Designing a minibinder against a CopM metallochaperone

A glutamate flanked by arginines sits on a helix of the target, a CopM family metallochaperone from Microvirga. The binder is a helical protein of 73 residues. All structures and binding effects here are model predictions, and experiments might show otherwise.

Target sequence: MKFSHFALYAMIAIQPAVAWAQGTHSGHSTPAQTAQTPNASSTQGYRLANEAMHRNMDIAFSGDADVDFVRSMIPHHQGAIDMAKVALQHSKDEQIRKWATDVIREQEREIAEMQGWLRKKGVQ

Starting binder: SELSEDERYDRAADLAAGLIAKAVRLLGSGAEEGELDEVERKLEAVLKEELPESMRKSVEEALEEVRAAKAAM

The predicted pose of the binder on its target:
């Protein structure tokens, strides 16, 4: 039987209509749609936070599912706090600033609770 | 009535978490010196309490940043 149930996701090809892209050499077409580069200071901040979080979450697993969860979630929460700090340095949107402030407050508290739990278990 | 040791620890941790978040928010918004003065005093006060180690470090970092921002004014 040759039926496969893996349906390929529909590939909707977005075709740019660039019929005149090679129209003139005097067209110093300004690359006005050049997106913010990956080097924007906010992008660099988010990238650094994500990279640090990924590296710090690469822990030696103990095989205890509860301990491994807590030990993994502490650096995960720190990464979220670091991203919230980046957002507060760059955002003027009040909703974003509120969410970022709440992330810092809530996840600082949870890190402390998780560390306390590890201490009670004697496995810090 | 008196708070138990656990209740005092929890209350101090809650206050510290809020102060860290407030300090970071103020530093990102170009706060007035008076606002930085108030959060500095509150960060100093909460350091007198017993705090989780990570939170003590975060409070100390926030306090250092607040002081640096004030010095740059």
């Amino acid at each position: 039987m040759k039926f496969s149930h893996f349906a390929l996701y529909a590939m909707i090809a977005i075709q740019p209509a660039v019929a005149w892209a090679q129209g003139t050499h005097s067209g110093h077409s300004t690359p006005a749609q050049t997106a913010q580069t990956p080097n924007a200071s906010s992008t660099q901040g988010y990238r650094l936070a994500n990279e640090a979080m990924h590296r710090n979450m690469d822990i030696a697993f103990s095989g205890d599912a509860d301990v491994d969860f807590v030990r993994s979630m502490i650096p995960h929460h720190q990464g979220a706090i670091d991203m919230a700090k980046v957002a507060l340095q760059h955002s003027k949107d009040e909703q974003i600033r509120k969410w970022a402030t709440d992330v810092i407050r809530e996840q600082e508290r949870e890190i402390a609770e998780m560390q306390g739990w590890l201490r009670k278990k004697g496995v810090q | 009535s008196e708070l138990s040791e656990d209740e005092r620890y929890d209350r101090a941790a809650d206050l510290a978490a809020g102060l860290i978040a407030k300090a970071v928010r103020l530093l990102g918004s170009g706060a007035e010196e008076g606002e930085l003065d108030e959060v500095e005093r509150k960060l100093e006060a909460v350091l007198k309490e017993e705090l989780p180690e990570s939170m003590r470090k975060s409070v100390e970092e926030a306090l250092e940043e607040v002081r640096a921002a004030k010095a740059a004014m």

That glutamate is target E108, and the arginines are R105 and R109. The binder meets this surface with its first and third helices and a loop. Each variant below changes binder residues and is compared with the incumbent, the best design so far.

What does D10E+S54M do to the starting design? Prediction: the variant binds worse. Binder E10 keeps the salt bridge to target R109, while M54 trades serine's hydrogen bond to target Q115 for a backbone one and packs against I74, I111 and Q115. These contacts do not explain the decline.

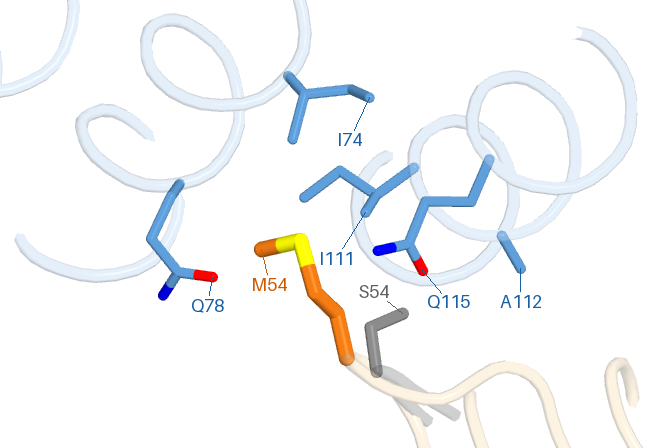
S54M beside target I74, I111 and Q115, with the old side chain gray, the new one orange and target residues blue. Each close-up shows one of several predicted models, with close polar atoms joined by dashes; a bond that most other predictions lack is treated as absent in the text.

How does A17S+R25Y fare? Prediction: the pair is computed to be favorable and becomes the incumbent. Binder S17 stays against target R105 but leaves R109. Y25 gives up arginine's packing with target L88 and T101, keeps the backbone hydrogen bond to R97, packs against it, and hydrogen bonds to E94. Removing a positive charge near R97 may help, though neither change is tested alone.

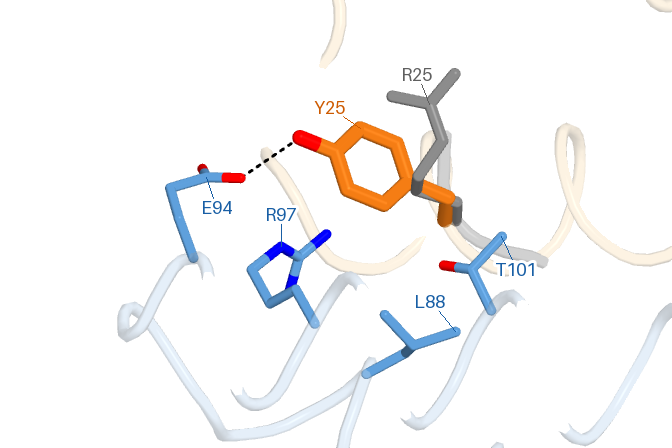
R25Y with target L88, E94, R97 and T101.

What follows from V24Y+S58N? Prediction: binding is about the same, so the incumbent stays. The pose shifts, and binder Y24 touches only target K85, where valine also reached L88 and I104. N58 keeps the hydrogen bond to target E108 and adds packing. Binder E61 gains a salt bridge to K85 while M55 leaves R109, so gains and losses may cancel.

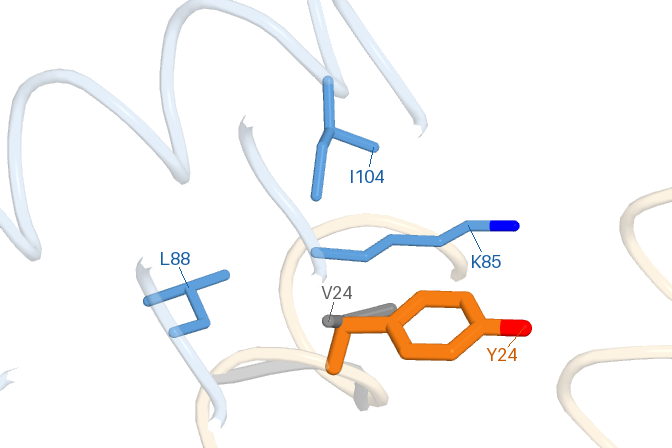
V24Y with target K85, L88 and I104.

What about G28Q+S29L, at the end of the first helix? Prediction: the variant binds far worse, with no reliable placement on the target. Binder G28 only grazed target L88, Q89 and R97, and S29 grazed R97. Larger side chains may crowd this edge.

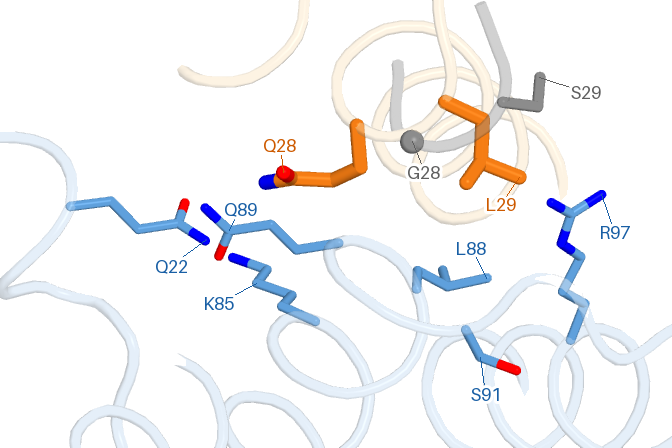
G28Q+S29L near target L88, Q89 and R97.

How does the interface respond to A21N+S58F? Prediction: the pair is computed to be strongly unfavorable, and the model cannot settle on a pose. Binder A21 nestled against target T101, I104 and R105, where asparagine may not fit. Phenylalanine also cannot replace the side-chain hydrogen bond from S58 to target E108.

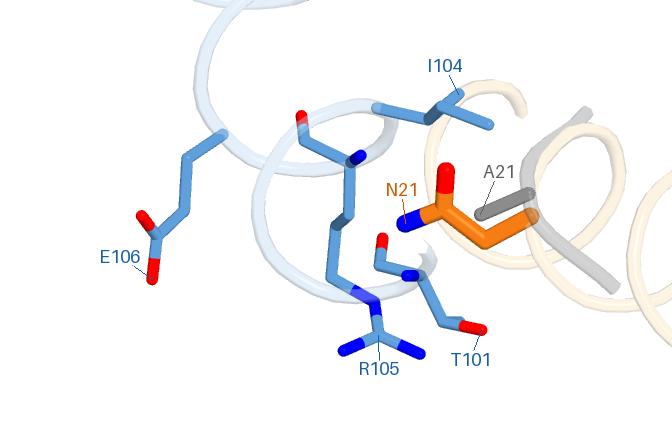
A21N overlaid near target T101, I104 and R105.

What happens with D10E+S17L? Prediction: this variant binds worse. Binder E10 holds no stable contact, whereas aspartate paired with target R109. L17 moves from target R105 to E108 and R109, and binder A13, I20 and A21 each lose packing. Leucine may be nudging the helix away.

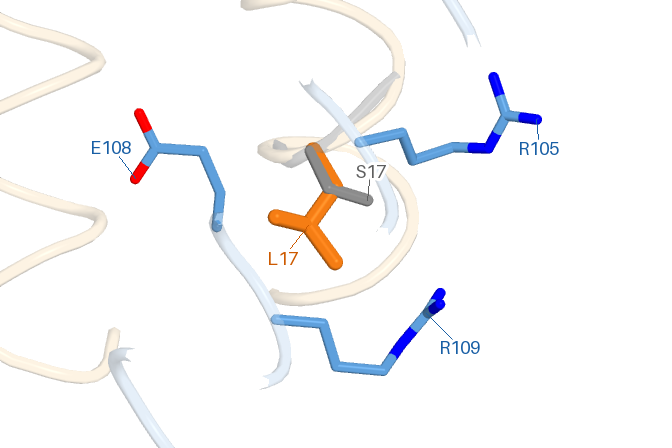
S17L with target R105, E108 and R109.

And D14Q+I20V? Prediction: far worse binding is expected. Neutral Q14 loses the salt bridge to target R109, and the shorter V20 scarcely reaches E108, against which isoleucine packed. Binder D10 and A13 also let go of R109. A new hydrogen bond from S17 to the target R105 backbone apparently cannot compensate.

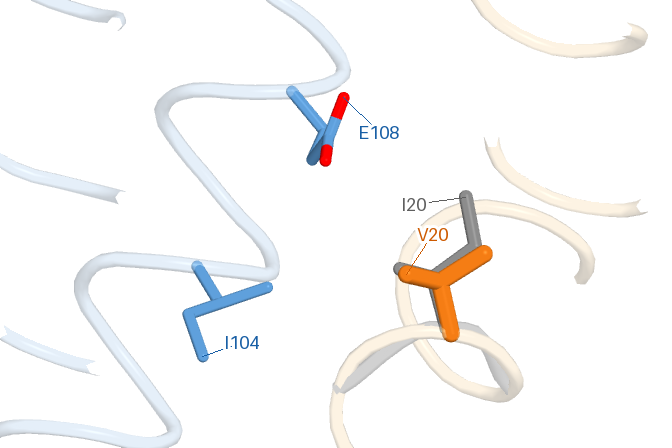
I20V with target I104 and E108.

Where does V24Y+P52L+S54P lead? Prediction: the trio binds better and becomes the incumbent. Binder Y24 packs against target K85 and I104 but loses L88. L52 rests on target R119 instead of A112, and P54 swaps the Q115 hydrogen bond for packing with I111 and Q115. Binder D6 gains a salt bridge to target K120, although Y25 loses E94 and D10 now lies near the like-charged E113. Proline may steady the start of the third helix, but the credit cannot be divided.

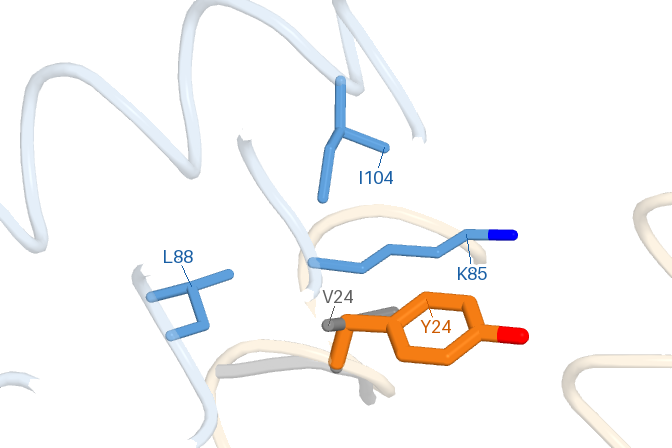
V24Y beside target K85, L88 and I104.

What is the effect of D14S+A21V? Prediction: it is computed to be highly unfavorable, leaving no dependable pose. Serine removes the charge that paired with target R109, and branched valine adds bulk where alanine met I104 and R105. Either could be responsible.

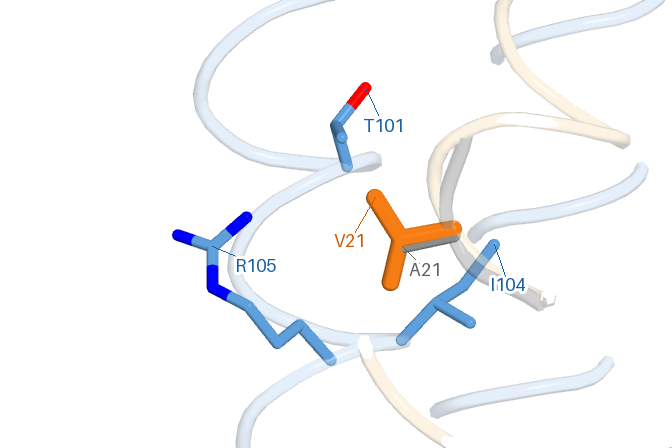
A21V overlaid near target T101, I104 and R105.

How does Y9W+Y24K+Y25G compare? Prediction: binding is far worse, and the binder's position becomes uncertain. Binder Y9 only brushed target R119, but Y24 packed against K85 and I104, and Y25 against R97. Lysine may repel K85, while glycine removes a ring and can loosen a helix.

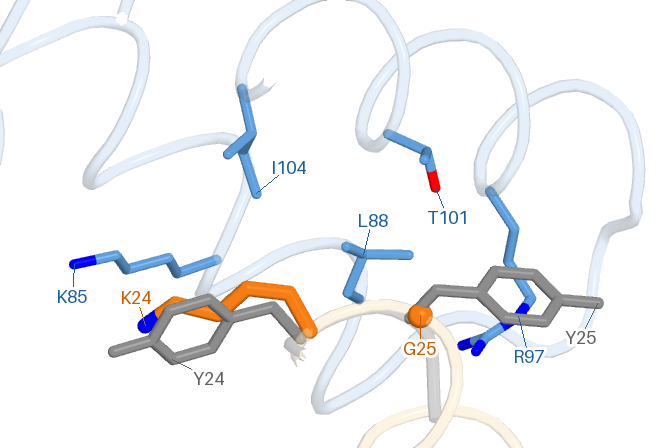
Y24K+Y25G overlaid near target K85, R97 and I104.

What comes of S17G+I20V? Prediction: the variant binds far worse. Binder S17 packed against target R105, E108 and R109, and I20 against E108; their replacements make only glancing contact. M55 also loses target A112. Trimming both side chains probably leaves the center underfilled.

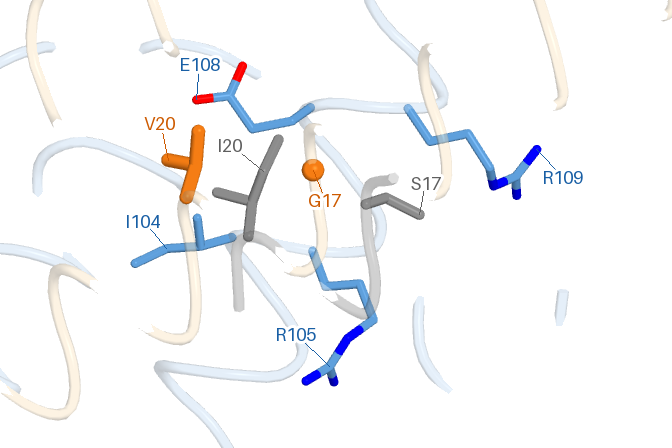
S17G+I20V with target I104, R105, E108 and R109.

What does A21L+Y25F bring? Prediction: the pair is computed to be very unfavorable, with no trustworthy complex. Phenylalanine keeps the ring that lay against target R97, whereas leucine greatly enlarges the residue facing I104 and R105. Every replacement of binder A21 has accompanied a lost pose, suggesting tight space, though none comes alone.

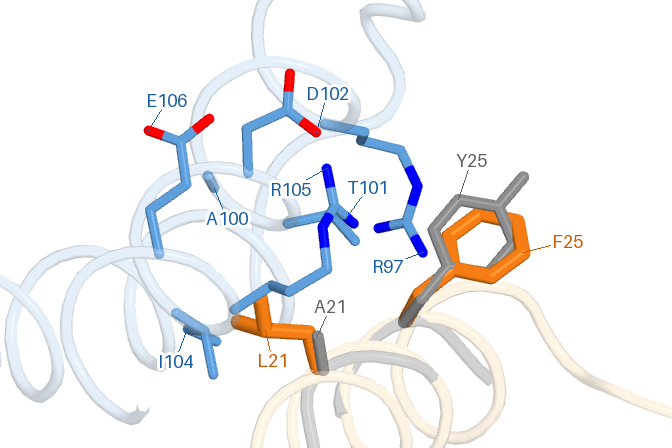
A21L+Y25F overlaid near target R97, I104 and R105.

How about D14E+S17A+M55Q? Prediction: the trio binds worse. Binder E14 keeps its charge yet loses the salt bridge to target R109, so side-chain length may matter. A17 preserves serine's packing partners. Polar Q55 hardly reaches target E108 and A112, where methionine packed, and P54 loses I111.

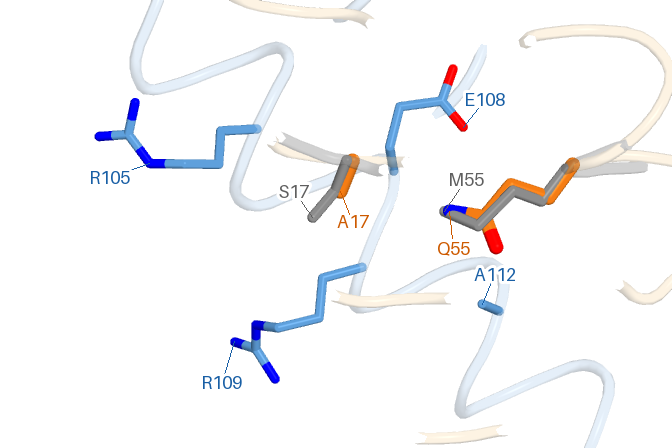
S17A+M55Q with target R105, E108, R109 and A112.

What results from G28H+S29M? Prediction: the changes are computed to be unfavorable. Binder H28 keeps glycine's backbone hydrogen bond to target R97 and adds packing with L88 and Q89. M29 now leans on R97, but Y25 loses its hold there. The added bulk may displace a more useful contact.

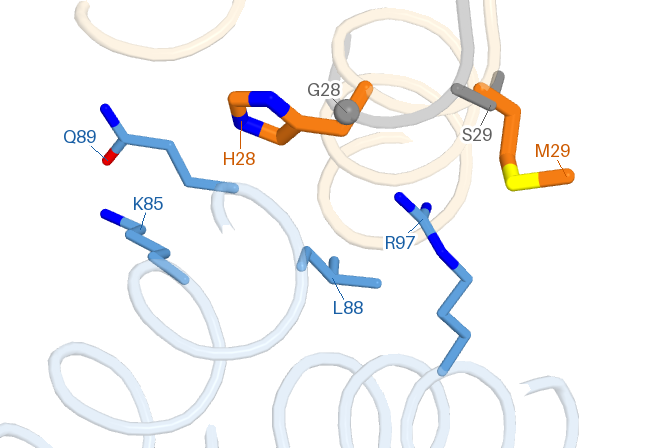
G28H+S29M with target L88, Q89 and R97.

How does S17R+L52F+E61K turn out? Prediction: much worse binding, without a credible pose. Arginine brings bulk and positive charge between target R105 and R109, and K61 puts another positive charge near target K85. Repulsion is plausible, though phenylalanine might also disturb the fit that L52 had against target R119.

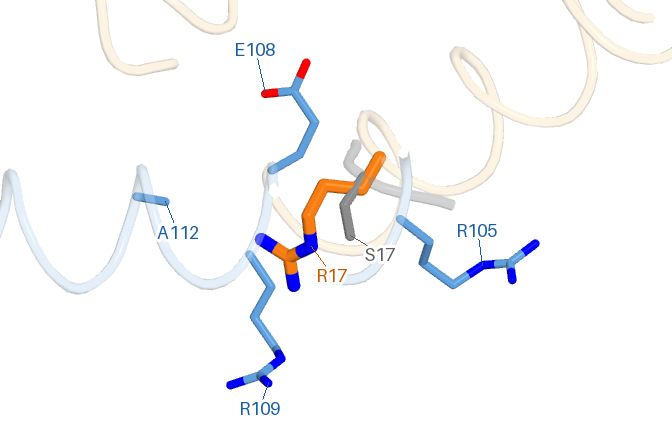
S17R with target R105, E108 and R109.

What does Y9R+D10N+S58A do? Prediction: the set is computed to be strongly unfavorable, and the docking is unresolved. Asparagine removes the charge near target E113, but R9 introduces a like charge near target R119, and A58 cannot keep serine's hydrogen bond to E108. Those costs may outweigh any relief.

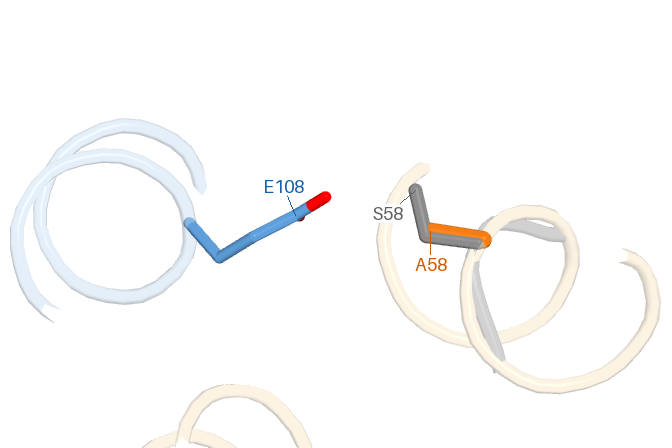
S58A overlaid near target E108.

And what of E53Q+S58N? Prediction: the variant binds better and becomes the incumbent. Binder Q53 forms a backbone hydrogen bond with target Q115, which glutamate only skimmed. N58 keeps the hydrogen bond to target E108, packs against it, and also bonds to Q78, as an amide's donor and acceptor groups allow. Binder Y9 gains target A112, I20 gains I104, and D10 no longer sits near E113. S58N appeared earlier without a net gain, so its value may depend on context.

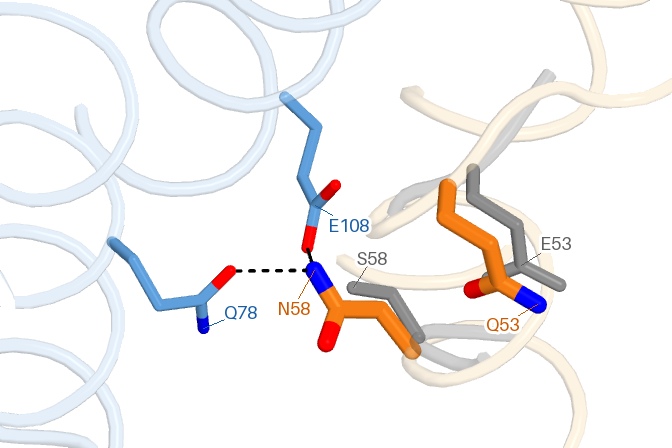
E53Q+S58N with target Q78 and E108.

The best design overall carries A17S+V24Y+R25Y+P52L+E53Q+S54P+S58N. It is predicted to bind far better than the start, and its modelled interface is confident.

Final binder: SELSEDERYDRAADLASGLIAKAYYLLGSGAEEGELDEVERKLEAVLKEELLQPMRKNVEEALEEVRAAKAAM

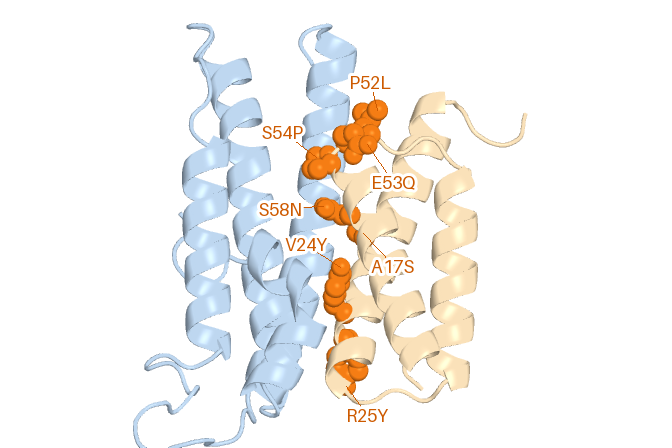
The final complex, with the target pale blue, the binder pale orange and side chains that differ from the start as orange spheres.

For this target, the predictions favor a close fit along the helix bearing R105, E108 and R109. On the binder, that means aspartate at 14 for R109, small serine at 17, isoleucine at 20 and alanine at 21 against I104 and its neighbors, methionine at 55 over A112, and a hydrogen-bonding side chain at 58 for E108, with asparagine also reaching Q78.

At the edges, they favor binder tyrosines at 24 and 25 against target K85 and R97, leucine, glutamine and proline at 52 to 54 around Q115, and acidic D6 and E50 opposite K120 and R119. They disfavor bulk at binder 17, 21, 28 and 29, trimming 20 or reducing 17 to glycine, and new positive charges facing the target's arginines and lysines. Since every variant combines changes, these preferences remain inferences.